# Reading a minibinder's interface with a NUDIX hydrolase

The target, a NUDIX hydrolase from Bacillota: MEKKIIYKNDYFEVHVQHNILSLKNKKGGAAILPLTKEGEVFFIEIYREPIHMKVLEIPRGFQEKGENPLETAKRELKEEIDAVCEQIVPLGSMYTDSGISDSQIHLFLGKNTILASNRLQISEGITRIVKIPFDLAYKMALEGTIKDSFTLVALMRSANIIREWNR

The starting binder, an 88-residue helical miniprotein: GKKLTPKERQIVRLTGAIANELAFDPNPKALMSVADPDDPLLIELLELRRAAKGGDVEKSIAYAKLLAKLAVREAVKIAKKVAKKFNQ

The two are predicted to dock like this:
Amino acid sequence: MEKKIIYKNDYFEVHVQHNILSLKNKKGGAAILPLTKEGEVFFIEIYREPIHMKVLEIPRGFQEKGENPLETAKRELKEEIDAVCEQIVPLGSMYTDSGISDSQIHLFLGKNTILASNRLQISEGITRIVKIPFDLAYKMALEGTIKDSFTLVALMRSANIIREWNR
Amino acid sequence: GKKLTPKERQIVRLTGAIANELAFDPNPKALMSVADPDDPLLIELLELRRAAKGGDVEKSIAYAKLLAKLAVREAVKIAKKVAKKFNQ
Repeated sequence: MEKKIIYKNDYFEVHVQHNILSLKNKKGGAAILPLTKEGEVFFIEIYREPIHMKVLEIPRGFQEKGENPLETAKRELKEEIDAVCEQIVPLGSMYTDSGISDSQIHLFLGKNTILASNRLQISEGITRIVKIPFDLAYKMALEGTIKDSFTLVALMRSANIIREWNR
Repeated sequence: GKKLTPKERQIVRLTGAIANELAFDPNPKALMSVADPDDPLLIELLELRRAAKGGDVEKSIAYAKLLAKLAVREAVKIAKKVAKKFNQ
């Protein structure tokens, strides 16, 4: 029954309980689906070496010291896309790999996302910024073109909310 | 042998989970917290990140490759420390 912490750093710990290893994230993370007033979603396109392909993702990252998940979502949106949202709606959380980790990512939908006024380029840094109408992105998710789990869950949980907004 | 024990399977799976944590954020803060700050490969990673800010596709791919390599390398180092204590 005794739980032991056998490794730790600033971001995670490794625990043993009942001879079972688990990865314990000290903080959660957040991801945000940023929707423009025109009904388009900002994605980042990033190369992921383990699968040898570029994938479409939404902004995401781990909480920093003193942040709640909403603050993390706003910061990651600003850092990765240089954008802000007028209103942010929580979409709940998900586990990253519940077989070994308690890491949770809190998902958000950003309403009326706009780029910061002093930025004119969409392509920045290690990612490319891509804008896709929500209905097309949702179809891409259903067809398997979008492969990122956080992006898929955010699209799924946003659909009825966005449809209510567009009535 | 060719078949992993239950404890060894857990270490292998943990190694993958740690590597995923270290590469989760494209801005490699978690990786930087565990890697040697003087490591030439970490220094190269950070330079590639800066250089790719201009939208350079070649440097962005090189960054992604090096990030994955370093995340696995550091995950293996951590997993070895864990394995020593887990097997005691």

The binder's first and fourth helices lie against target strands bearing Ile6, Tyr7, Val14, Leu21 and Leu23. A binder loop sets Phe24 against target Arg60 and Phe62, close to the acidic Glu76 and Glu80. The third and fourth helices also reach the target loop around Gly125. All structures here are predicted, and every binding outcome is computed from them rather than measured.

## The loop and the edges of the site

Trial 1 is D25E+V57A+K65E. Binder Asp25 rests on target Gly61 near Glu76 and Glu80, Val57 grazes target Lys54, and Lys65 lies against target Glu49. The combination leaves the design an equally good binder in prediction, and is set aside. Glu25 gains a hydrogen bond to the target's Phe62 backbone and Ala57 meets target Ile126, but Glu65 faces a like charge in Glu49. Gains and costs may cancel.

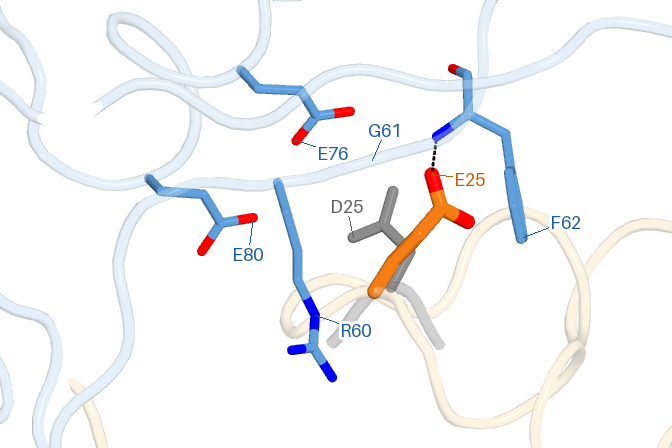
D25E near target Arg60, Gly61, Phe62, Glu76 and Glu80, with the old side chain gray, the new one orange and target residues blue. The close-ups each come from a single predicted structure, whose polar contacts are dashed; the text follows the consensus of the predictions, so the two can differ.

Trial 2, P6F, replaces a first-helix proline that has no lasting target contact. The mutant is expected to bind about as well as the running best, and is not kept. The new ring touches target Ile20, perhaps too peripherally to matter.

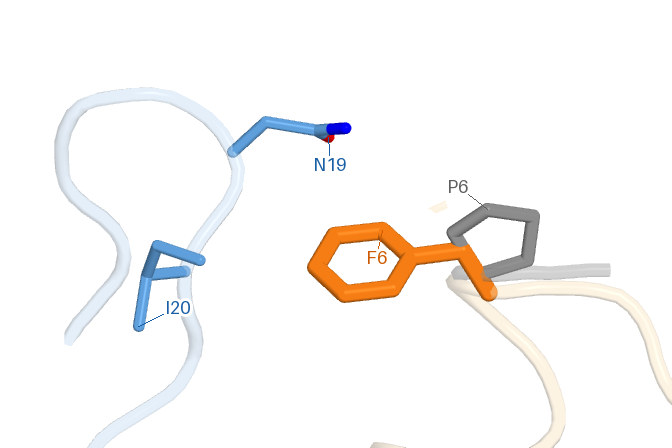
P6F beside target Asn19 and Ile20.

Trial 3 is K53Q, in the third helix, where Lys53 makes a backbone hydrogen bond with target Gly125. Predicted binding stays put, so Lys53 remains. Gln53 only brushes target Glu124 and Gly125, suggesting that the original bond contributes little.

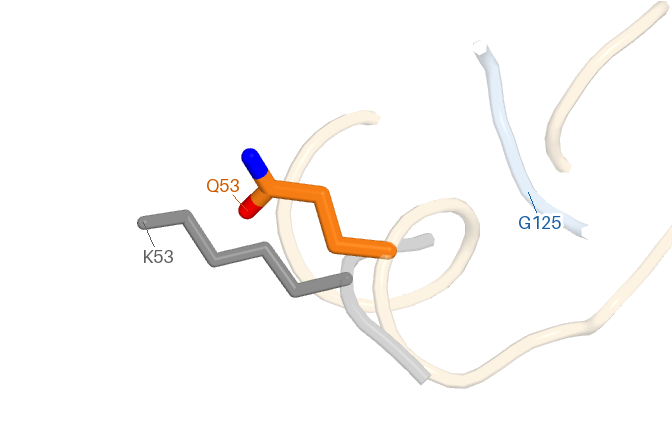
K53Q beside target Gly125.

## The helix ends and the target's strands

Trial 4 is A23K+K53F+F86M. Binder Ala23 hydrogen-bonds through its backbone to target Arg48, Lys53 bonds to target Gly125, and Phe86 covers target Val16, Asn19 and Leu21. If these changes are made, the binder is predicted to bind far worse, so they are dropped. No reliable bound arrangement emerges. Lysine near target Arg48 could be repelled, and methionine lacks Phe86's flat face, but neither effect is isolated.

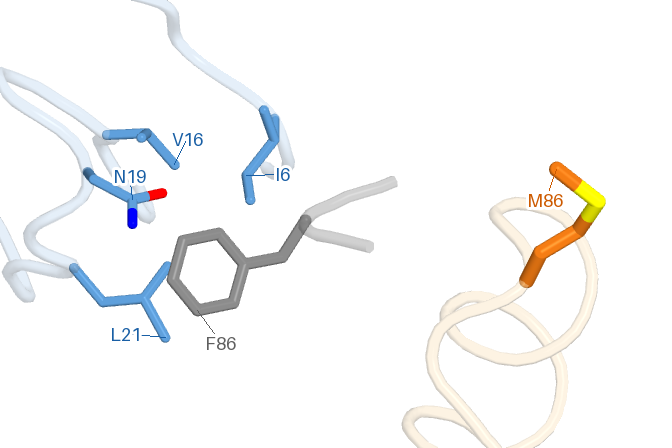
F86M, laid onto the earlier design's pose, with target Ile6, Val16, Asn19 and Leu21.

Trial 5, A23P+F86W, revisits the binder residues that meet target Arg48 and the Val16 patch. Introducing the pair raises predicted affinity, and this becomes the running best. Pro23 keeps the backbone bond, while Trp86 retains the old contacts and reaches target Ile6. The larger ring plausibly covers more hydrophobic surface, though proline could also help by stiffening the helix end.

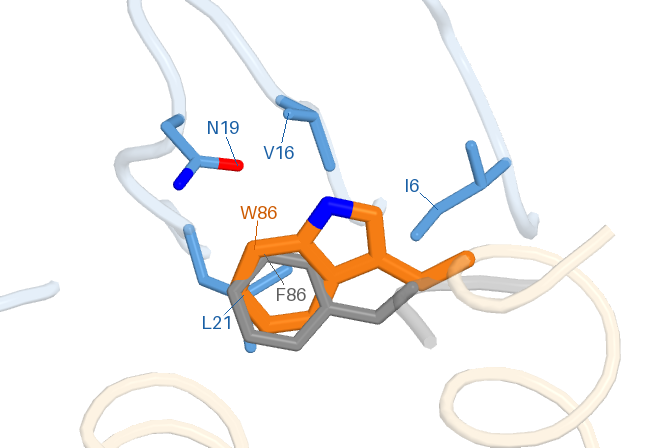
F86W with target Ile6, Val16, Asn19 and Leu21.

Trial 6, V34A, shortens a second-helix side chain that touches target Asn9. It leaves predicted binding about the same and is not adopted. Ala34 hardly reaches Asn9, so this contact between a nonpolar and a polar side chain seems dispensable.

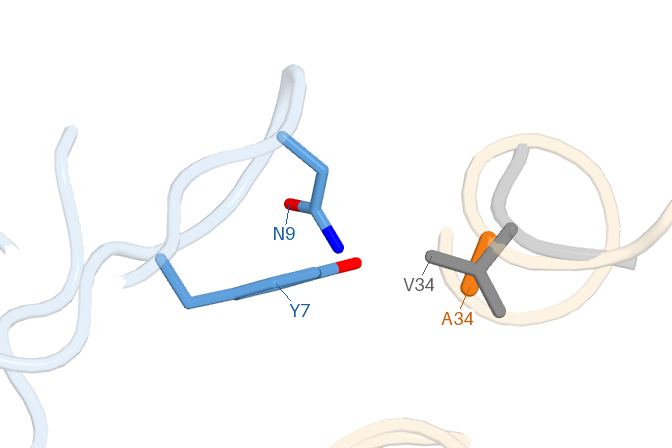
V34A near target Tyr7 and Asn9.

Trial 7 is Q10T+V34H+I78V. Binder Gln10 hydrogen-bonds to the backbone of target Asn19 and Leu21, Val34 touches target Asn9, and Ile78 meets target Tyr7 and Phe12. The mutant should, by prediction, bind far less avidly than the running best, and is discarded. Its placement on the target is uncertain. Threonine may be too short to make glutamine's bonds, although the other changes could contribute.

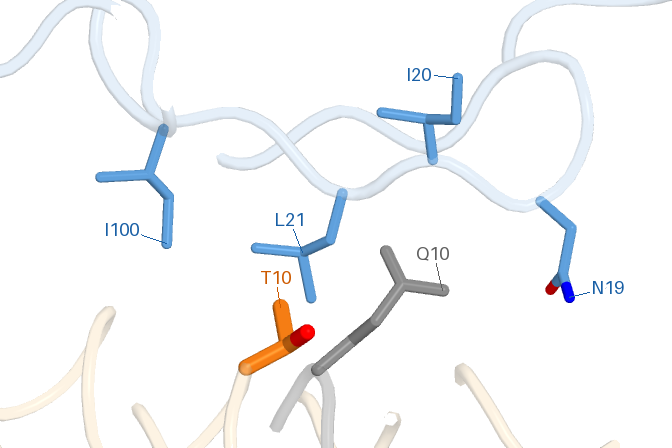
Q10T with target Asn19, Ile20, Leu21 and Ile100.

Trial 8 is L14F+I78V+K85I. Binder Leu14 nestles among target Val14, Leu21, Leu23 and Ile100, Ile78 meets target Tyr7 and Phe12, and Lys85 lies on target Ile6. Predicted binding goes down sharply, and the changes are dropped. All three positions keep their partners, and Phe14 adds target Ser22, but binder Ile11 and Ile18 lose target Leu21 and Leu23, respectively. The bulky ring may nudge the first helix away, though the contacts do not fully explain so large a fall.

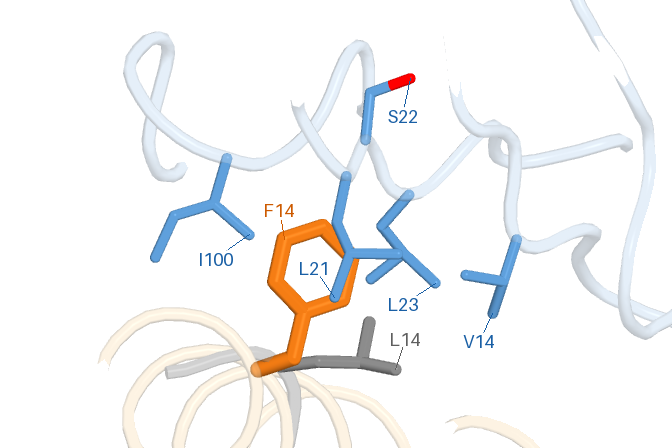
L14F among target Val14, Leu21, Ser22, Leu23 and Ile100.

## The central cleft and its flanking helices

Trial 9 is F24I+I78S+V82L. Binder Phe24 fits among target Arg60, Gly61, Phe62, Ile105 and Phe150. Ile78 meets target Tyr7 and Phe12, and Val82 meets target Ile6, Tyr7, Val14 and Leu21. With these changes, the binder is expected to bind far worse, and none is kept. The model finds no convincing way to seat it. Losing the aromatic ring, making position 78 polar or crowding position 82 could each be responsible.

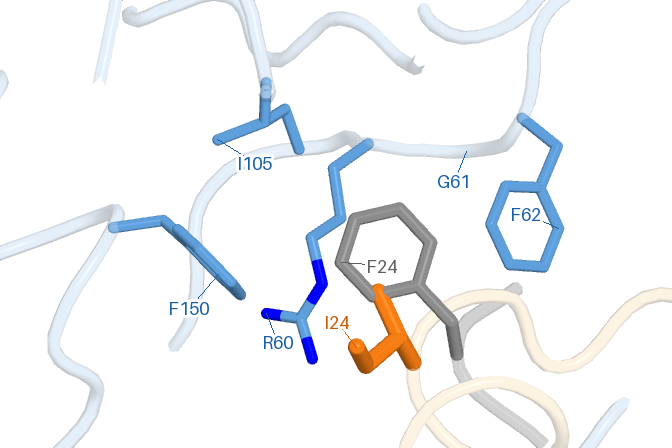
F24I among target Arg60, Gly61, Phe62, Ile105 and Phe150.

Trial 10 is Q10F+E21H+Y63M. Binder Gln10 bonds to the backbone of target Asn19 and Leu21, and Tyr63 rests on target Ile126. Glu21 touches target Leu23 and Phe62 and hydrogen-bonds to Ser101 and Ser103. Introducing these changes greatly lowers predicted affinity, and the running best stands. Again, no dependable complex emerges. Phenylalanine cannot make glutamine's side-chain hydrogen bonds, so suspicion returns to Gln10, though it is never changed alone.

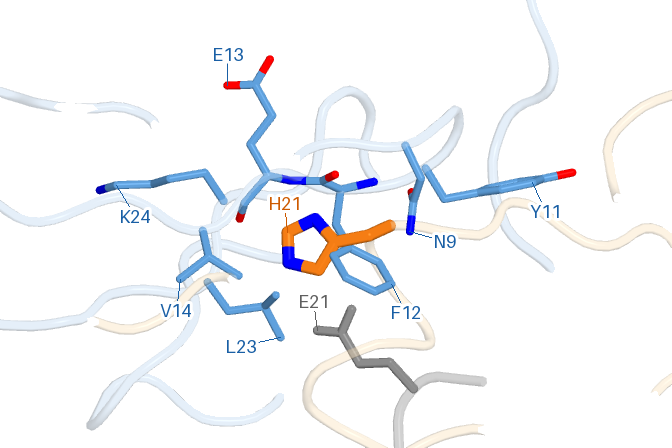
E21H, laid onto the earlier design's pose, with target Asn9, Tyr11, Phe12, Glu13, Val14, Leu23 and Lys24.

Trial 11 is I78V alone, trimming the side chain that meets target Tyr7 and Phe12. It leaves a comparably good binder in the model, and Ile78 stays. Val78 loses Phe12 but holds Tyr7. This tolerance suggests that the losses in trials 7 and 8 owe more to the accompanying changes.

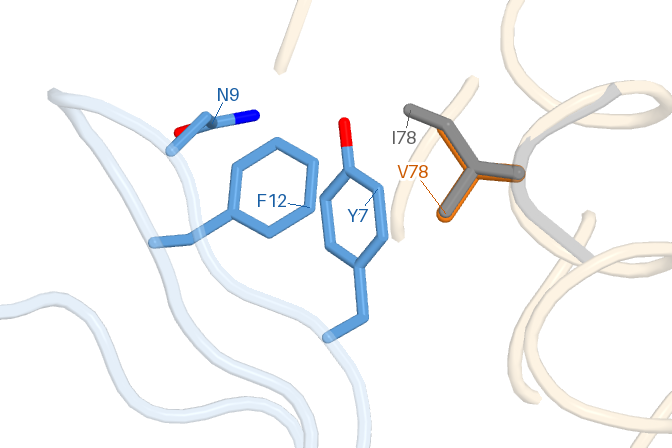
I78V near target Tyr7, Asn9 and Phe12.

Trial 12 is E21L+A30I+K53D. Binder Glu21 bonds to target Ser101 and Ser103, Ala30 touches target Tyr11, and Lys53 now only skims the target's Gly125 loop. The mutant is predicted to bind much as the running best does, and is set aside. Leu21 trades the hydrogen bonds for packing against target Phe12 and Phe62, Ile30 also reaches Phe62, and Asp53 stays marginal. The added nonpolar contact may simply offset the lost bonds.

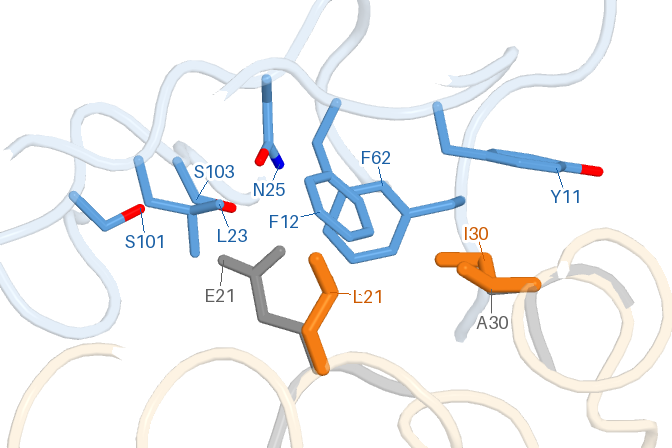
E21L and A30I with target Tyr11, Phe12, Leu23, Asn25, Phe62, Ser101 and Ser103.

Trial 13 is P23A+A64G. Binder Pro23 makes the backbone bond to target Arg48, and Ala64 sits against target Tyr47. Computed binding holds steady, and the pair is not adopted. Ala23 preserves the bond, while Gly64 scarcely contacts Tyr47. Since undoing the proline costs nothing evident here, Trp86 looks the likelier source of trial 5's gain.

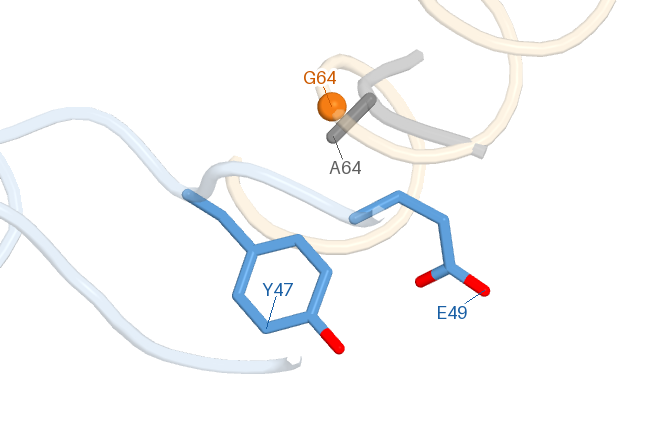
A64G near target Tyr47 and Glu49.

## The acidic pocket and the aromatic wall

Trial 14 is P26R, at a loop proline that touches target Ile46. If this change is made, the binder is predicted to bind better, and it becomes the running best. Arg26 keeps Ile46, forms salt bridges with target Glu57 and Glu80, and hydrogen-bonds to the backbone of target Ile58 and Arg60. Its long, positive side chain suits an acidic pocket that proline cannot engage. This apparently outweighs the nearby positive charges of target Arg48 and Arg60 and the loss of Pro23's backbone bond.

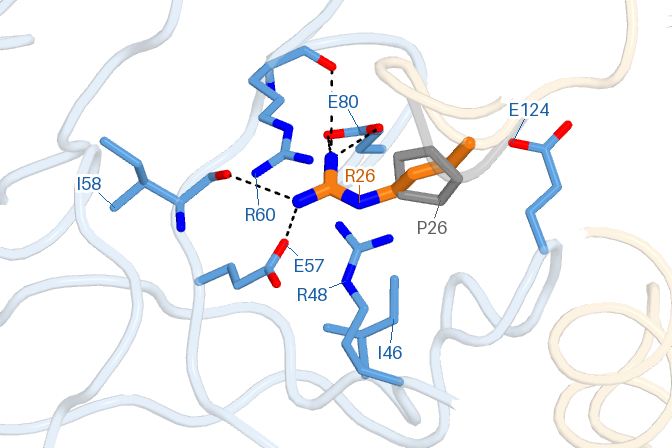
P26R among target Ile46, Arg48, Glu57, Ile58, Arg60, Glu80 and Glu124.

Trial 15 is E21L+L48I+K59L. Binder Glu21 now bonds to target Asn25 and Ser103 and touches Phe62, while Leu48 and Lys59 have no persistent target partners. Introducing the three changes raises predicted affinity, and all are kept. The binder's Leu21 lies against target Phe12 and Phe62, whereas Ile48 and Leu59 still make no steady contact. Leucine suits these rings, but it brought no net gain in trial 12. The benefit may therefore depend on the Arg26 background, or on the other changes settling the binder's fold.

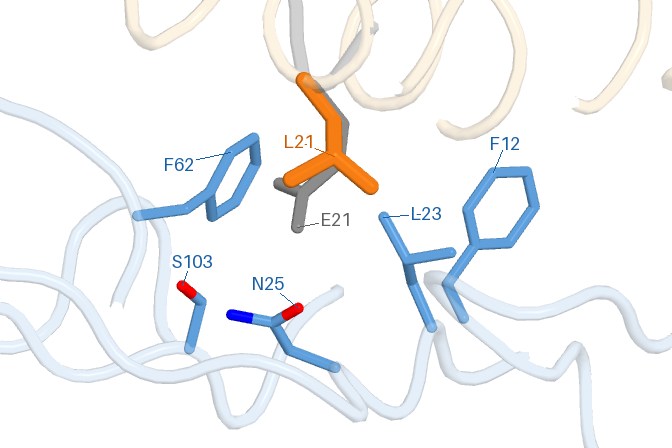
E21L with target Phe12, Leu23, Asn25, Phe62 and Ser103.

## What this target wants

The best design overall carries E21L+A23P+P26R+L48I+K59L+F86W. Its modelled interface is confident, and it is predicted to bind far better than the start.

Its sequence: GKKLTPKERQIVRLTGAIANLLPFDRNPKALMSVADPDDPLLIELLEIRRAAKGGDVELSIAYAKLLAKLAVREAVKIAKKVAKKWNQ

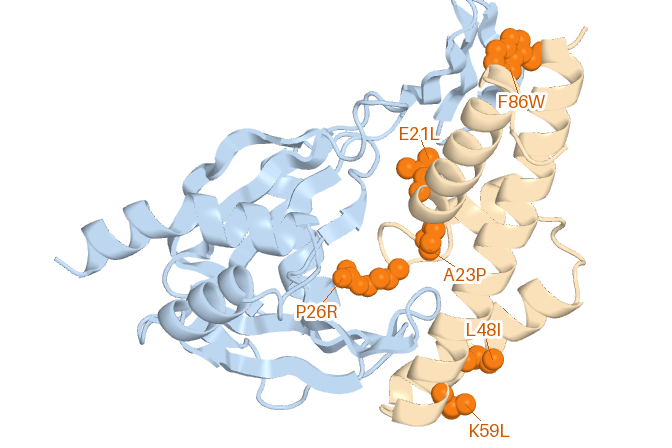
The final complex, with the target pale blue, the binder pale orange and side chains that differ from the start as orange spheres.

The predictions favor arginine at binder position 26, reaching target Glu57 and Glu80, the only gain traced to a single change. They also favor hydrophobic cover on the target's strands, with a large aromatic at binder position 86 and moderately sized aliphatic residues at 14, 78 and 82. Leucine at binder position 21 is compatible with the target's Phe12 and Phe62.

Binder Gln10, which bonds to the target backbone, and Phe24, which fills the cleft, look worth preserving. Avoid replacing them, enlarging Leu14 or putting lysine at position 23, bearing in mind that each warning comes from combined changes. Binder positions 6, 34 and 53 tolerate the single changes tried, with no predicted gain.